Design review of a minibinder against a Sulfurimonas DUF4878 domain-containing protein

The site on this DUF4878 domain-containing protein from Sulfurimonas is largely helical, with aliphatic side chains lying among asparagines, serines and charged residues. A binder has to cover the greasy patches without leaving the polar groups between them cut off from both water and hydrogen-bond partners. All structures and binding effects described here are computed, not measured.

Target sequence: MNLLKTSLILPALLLIGCSGSPKDAVSNMYDALQDGNIVKLVNNTGESLNIMLISNSLKECSVNKKGYTDNLKLTHDCLVEKYADLSYKDIDITLLSEDKGYAKVTVIANSKERTITLLVQKIDDTWIVQGLKSLDDII

Starting binder, 78 residues: MKFLKRLEQKDLTQEEVAEIVDEAMKEAKEEGKSPEEVMKELKEKAKGASRKKRRNYALIILFIALIYAPLEYFKKIL

Computed backbone of the complex, before any changes:
């Protein structure tokens, strides 16, 4: 009896700890943006991309927010404001090599859908989102 | 620096990063170091680290910048 409950918990923990897939990197990036989770964002994105996302959020949001003592809390709140109502679906991976590829994803915001293409790369057995294929797209 | 061993952890949580930054900046204050000096030292130490550990260094540097750098800094660099 008790072994079955313990066994079920252990497999679930192992699945969460997997090295990830390119789909997981994209999902984790959007989930991090929705939650304002800066560490999760950085862990699933390249440095250029996460700095761009943070800076753009701050530039857009800071004009109407007062009473902040540091940019950490401001960044969290700005990300949540921008991304909490954004959803995503239909992540389609096209691999260019064993460690690089494109992720096409459908993003839904304000009842409008658009498809964007993300660059994904495997680094040290972990997939991350490195950037946008087109700078005309906005995450 | 006492907090450097915590950077050896594989996956840091946001709470752990915030704790490490707090420790680093308390130590820096005792030594008379600015946030910029701490970030520079961390960048130098990161050069010899594996890619995974460099990510942990980058997280600490980013949080120091977010907590201690003015908003105008972020507007300028991006």

Target residues are marked as such, and all others belong to the binder. At the start, binder helix 2 meets target I38 and V39, helix 4 runs from target I123 past V42 to N71 and L72, and helix 5 lies against target L58 and K59. Each mutant is built on and compared with the working design, the best binder up to that point.

The T13W + I67Y variant is predicted to lose a great deal of affinity. T13, in a loop, only grazes target V39, while I67 in helix 4 rests on target L72. The mutant cannot be placed reliably on the target. One or both aromatic rings may be too bulky, but there are no new contacts to confirm this.

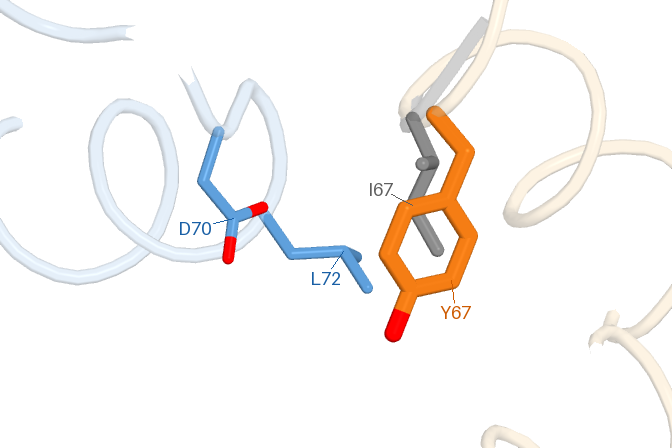
I67Y is shown with the old side chain in gray, the new one in orange, and target D70 and L72 in blue. Only one of the repeated predictions is pictured each time, with dashes for its possible hydrogen bonds; the text goes by what most predictions agree on, which may be fewer bonds.

The L62Y + K75R variant is modelled to bind less strongly than the working design. In helix 4, L62 touches target I54, whereas tyrosine also reaches target I38, V42 and I51 and hydrogen-bonds to target N50. In helix 5, arginine gives up the lysine's contact with target K59. Elsewhere, R51 leaves target I123, and L66 loses its packing and backbone-to-backbone bond with target N71, though its backbone still bonds to that residue. These losses may outweigh the tyrosine's wider reach.

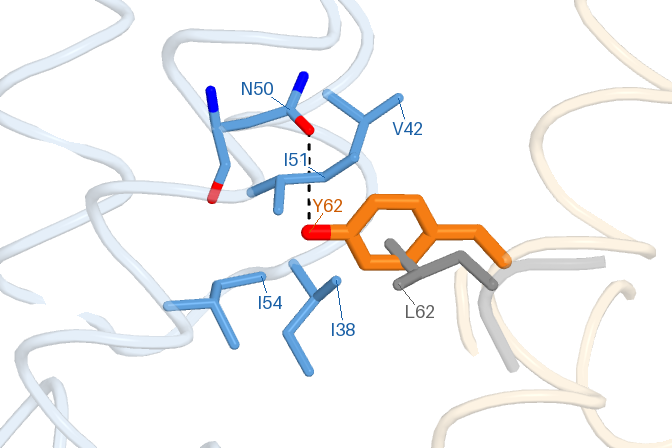
L62Y is shown among target I38, V42, N50, I51 and I54.

The computed affinity conferred by L62Q + L71Y trails that of the working design by a wide margin. The two leucines, in helices 4 and 5, cover target I54 and L58 respectively, and no trustworthy complex emerges without them. A polar amide or a larger ring could each be a poor match for those aliphatic partners.

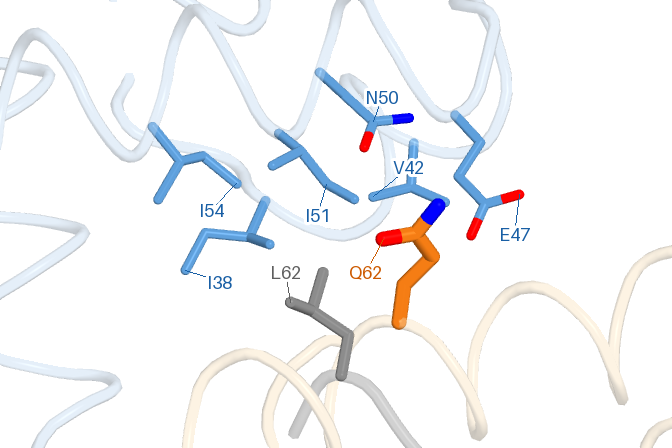
L62Q is shown near target I38, V42, I51 and I54.

Introducing L66Q + L78V is expected to lower binding sharply. L66 in helix 4 sits against target N71 and L72 and shares a backbone hydrogen bond with the former, while the terminal L78 meets target I51 and S55. The mutant's position is uncertain. Both substitutions remove nonpolar surface, which is a plausible cause.

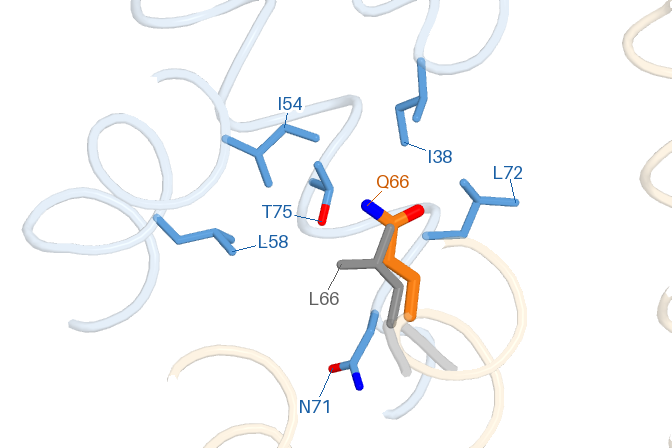
L66Q is shown with target I38, N71, L72 and T75 among its neighbours.

According to the prediction, Q14E + I67K makes the binder better at holding the target. Glutamate in helix 2 stays on target V39 but lacks the glutamine's hydrogen bond to the backbone of target I38. Lysine leans on target L72 as isoleucine does, presumably through its methylene chain. The contacts do not explain the gain, though the lysine's charge may suit nearby target D70. Both substitutions enter the working design.

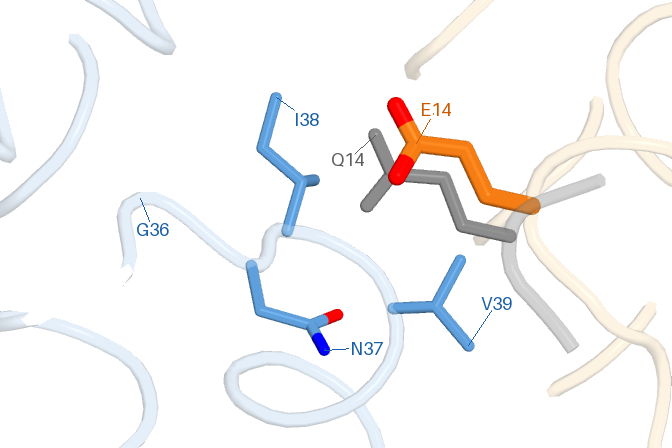
Q14E is shown beside target G36, N37, I38 and V39.

R55E + K67Y renders the binder far less potent in the model. In helix 4 of the working design, R55 lies on target N43 and K67 on target L72, but the mutant has no dependable binding mode. Tyrosine at 67 again accompanies a large loss, yet the charge reversal at 55 could equally be responsible.

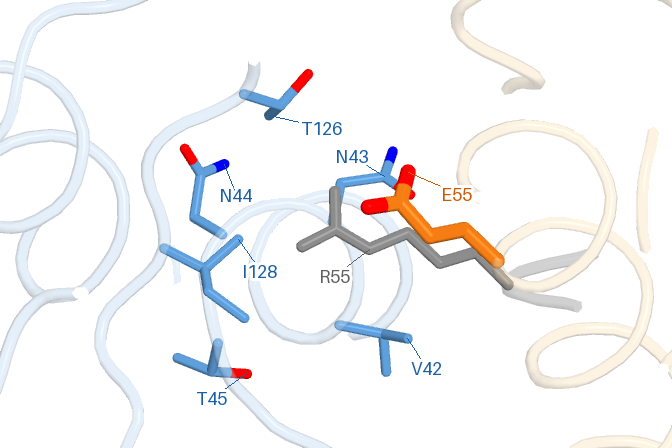
R55E is shown near target V42, N43, T45 and I128.

The R55H + L71Q variant loses much of its predicted affinity. Histidine leaves target N43 and only brushes target V42 and T45, and glutamine fails to keep the leucine's hold on target L58. The backbone of A69 loses its hydrogen bond to target N71, while that of R51 gains one to target D124. Histidine is perhaps too short for its site, and glutamine too polar.

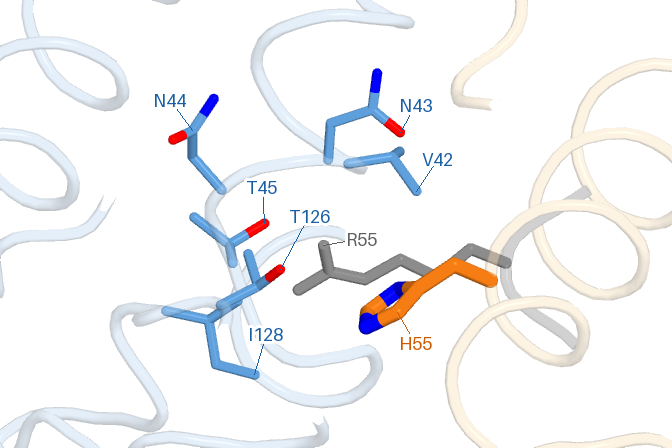
R55H is shown near target V42, N43, N44 and T45.

The L66K + K75M variant is computed to bind much less strongly than the working design. L66 is closely engaged with target N71 and L72, whereas K75 by now only skims target K59. The mutant cannot be positioned with confidence. A charge in the leucine's snug site seems the likelier cause, although the pair does not isolate it.

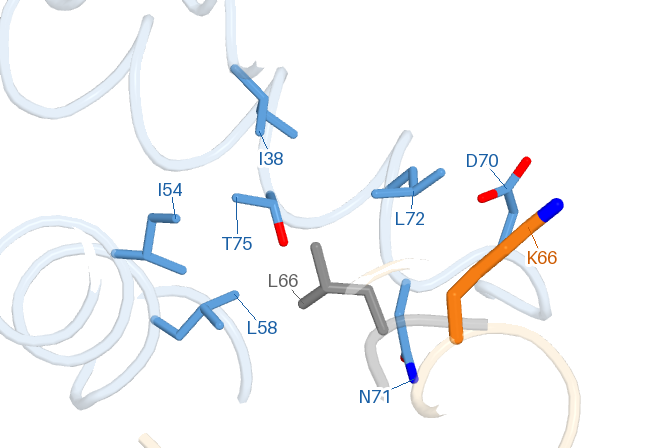
L66K is shown among target I38, D70, N71, L72 and T75.

The predicted affinity conferred by A69Q + L78F exceeds that of the working design. Loop residue 69 keeps its hydrogen bond to target N71, as it can when the bond comes from the backbone. Residue 78 moves from target S55 to K59, where a ring can lie along the lysine's carbon chain. L66 adds a backbone bond with target L72 and F74 meets target N71, so the benefit may be partly indirect. Both substitutions are carried forward.

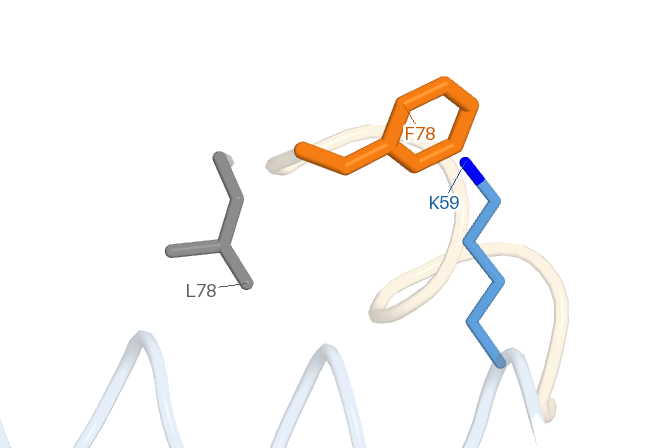
L78F is shown beside target K59, with the old binder laid onto the new pose.

Introducing L59A + P70M is predicted to lower binding greatly. L59 in helix 4 covers target V39 and V42, which alanine scarcely reaches, and methionine loses the loop proline's faint touch on target N71. The binder shifts, and L66 loses its backbone-to-backbone bonds with target N71 and L72. Other hydrogen bonds to target N71 form and F74 finds target I51, apparently without compensating. Either a gap at 59 or a looser loop could unseat the binder.

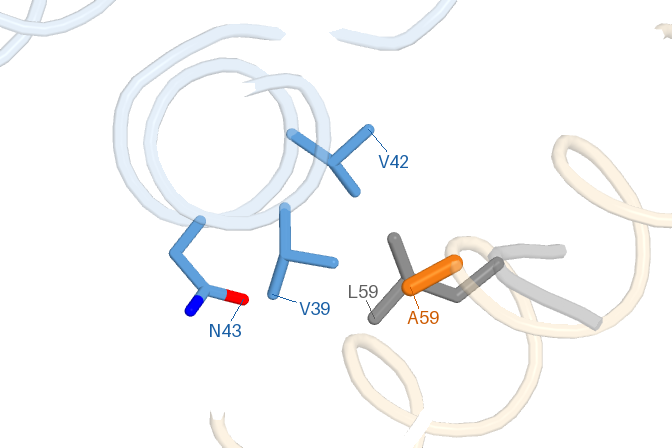
L59A is shown facing target V39, V42 and N43.

According to the prediction, A18D + K75F improves the binder's hold on the target. Aspartate in helix 2 just reaches target L72, where alanine has no lasting contact. K75 only grazes target S62, but phenylalanine spreads over target S55, L58 and K59. Beside it, F74 trades target N71 for I54 and S55, and L71 picks up target N71. Fuller nonpolar coverage of this target helix probably helps, though D18 may contribute. Both substitutions join the working design.

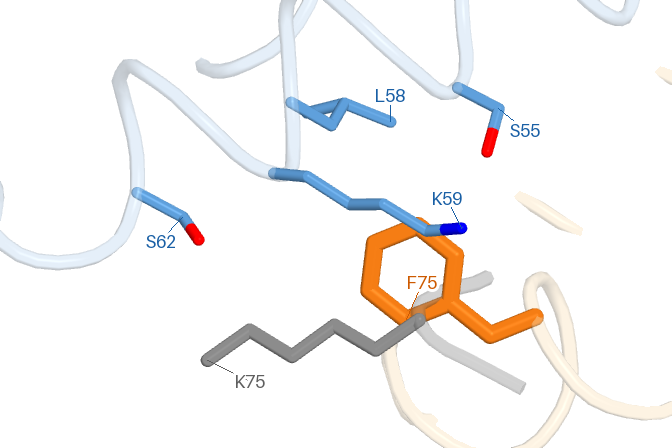
K75F is shown with target S55, L58, K59 and S62.

L66Y + F78L is expected to render the binder far less potent. Tyrosine adds contacts with target I38 and T75 and still bonds to target N71, but the leucine's backbone-to-backbone pairing with target N71 and L72 is gone. Residue 78 moves from target I51 to S55. Despite new contacts at target D124 and L74, V17, F63 and K67 come away from target V39, I38 and L72 respectively, suggesting that the ring wedges the surfaces apart.

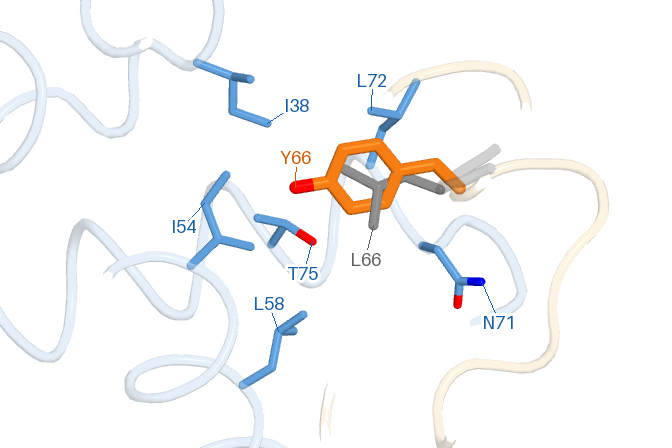
L66Y is shown among target I38, N71, L72 and T75.

The L66I + K67E variant loses affinity in the model. Isoleucine still touches target N71 and L72 and bonds to the former, but no longer pairs with their backbone. Glutamate, like lysine, rests on target L72. V17 loses target V39, and F75 loses target S55. Branching close to the backbone at 66, or a negative charge near target D70, could account for this.

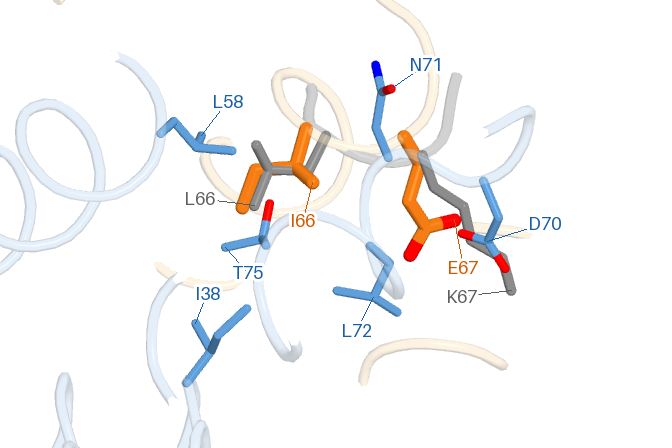
L66I + K67E is shown near target D70, N71, L72 and T75.

The D18Y + F74N variant is predicted to bind less strongly than the working design. Tyrosine settles on target L72, which aspartate hardly reaches, and K67 gains target D70. In helix 5, however, asparagine only skims target S55, L58 and N71, whereas phenylalanine covers target I54, S55 and L58. F75 also slips off target S55. Losing the ring at 74 probably costs more than the new contacts return.

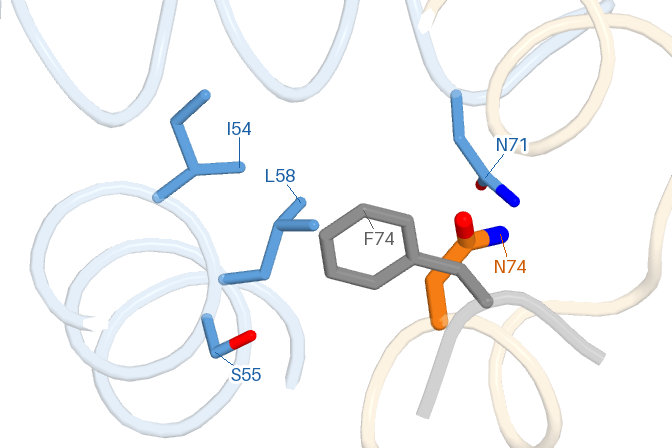
F74N is shown facing target I54, S55, L58 and N71.

The modelled affinity conferred by L59F + F63M trails that of the working design. Residue 59 stays on target V39 and V42, but one helical turn along, methionine keeps only target L72 and gives up the ring's contacts with target I38 and V39. D11 and L12 reach target N43, and R55 exchanges that residue for a bond to the backbone of target V42. V17 and F74 lose target V39 and I54 respectively. A ring at 59 seems unable to stand in for one at 63.

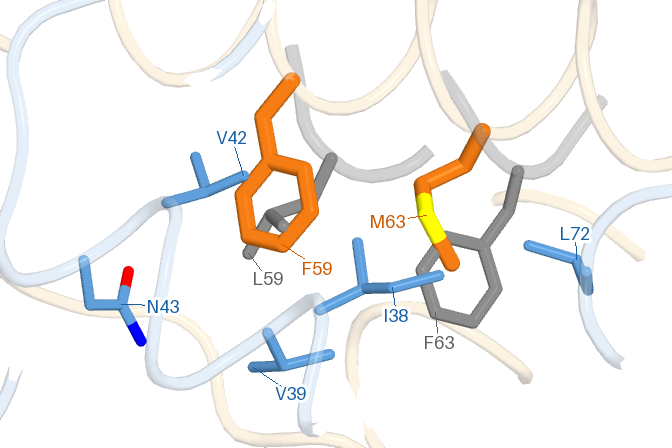
L59F + F63M is shown with target I38, V39, V42, N43 and L72.

Introducing R51Y + L59I is predicted to raise binding. Both helix 4 positions keep their partners, target I123 for residue 51 and target V39 and V42 for residue 59. R55 gains a hydrogen bond to the backbone of target N43, and K67 leaves target L72. Tyrosine may suit its nonpolar partner better than arginine, or isoleucine may fit the valines more closely, but the contacts do not decide this. Both substitutions are kept.

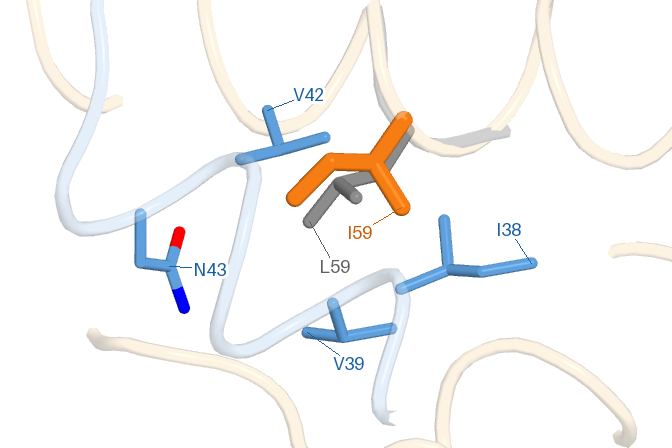
L59I is shown facing target I38, V39, V42 and N43.

According to the prediction, D11P + A58L leaves the binder about as good at holding the target. Loop residue 11 stays marginal, brushing target G17 and N43 as aspartate and only the latter as proline. In helix 4, A58 has no stable partner, while leucine reaches target E47, and L62 gains target I51. Leucine against a charged side chain may offer little hydrophobic benefit. Neither substitution is kept.

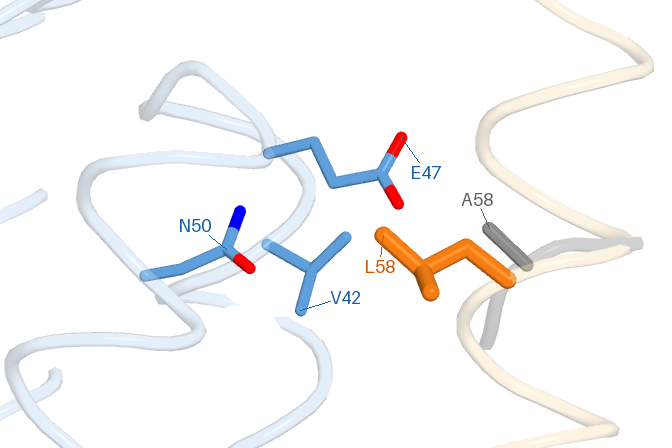
A58L is shown near target V42, E47 and N50.

The best design carries Q14E + A18D + R51Y + L59I + I67K + A69Q + K75F + L78F. It is predicted to bind far better than the starting binder, and its interface is modelled with confidence.

Final sequence: MKFLKRLEQKDLTEEEVDEIVDEAMKEAKEEGKSPEEVMKELKEKAKGASYKKRRNYAIIILFIALKYQPLEYFFKIF

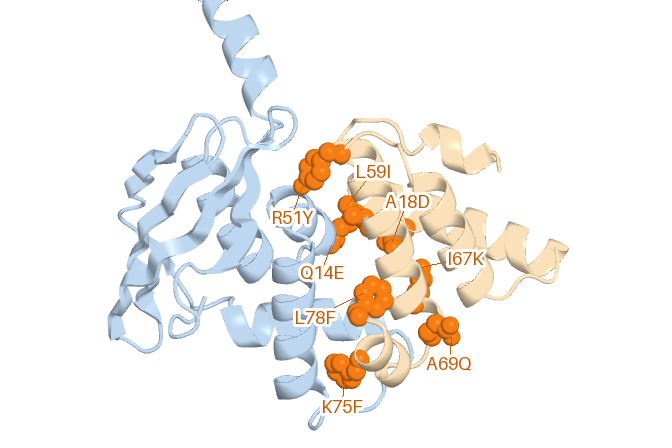
The whole final complex is shown with the target in pale blue, the binder in pale orange, and side chains that differ from the start as orange spheres.

Because every mutant pairs two substitutions, preferences at single positions remain inferences. The predictions favor a closely fitted nonpolar centre, with isoleucine or leucine at 59 over target V39 and V42, phenylalanine at 63 bridging target I38, V39 and L72, and leucine at 66, whose backbone pairs with target N71. Along the target helix from I51 to K59, they favor leucine at 71 and phenylalanines at 74, 75 and 78. Around this centre they favor arginine at 55 bonding to target N43, tyrosine at 51 on target I123, and polar or charged residues at the rim, namely E14, D18, K67 and Q69.

The predictions argue against polar replacements at 71 and 74, alanine at 59, methionine at 63, tyrosine or glutamate at 67, and giving up R55, L62 or L66, the last even for isoleucine. A larger side chain that touches more of the target is not enough, as the tyrosines at 62 and 66 suggest. Added bulk fares best where the surrounding packing and the backbone pairing with target N71 survive it.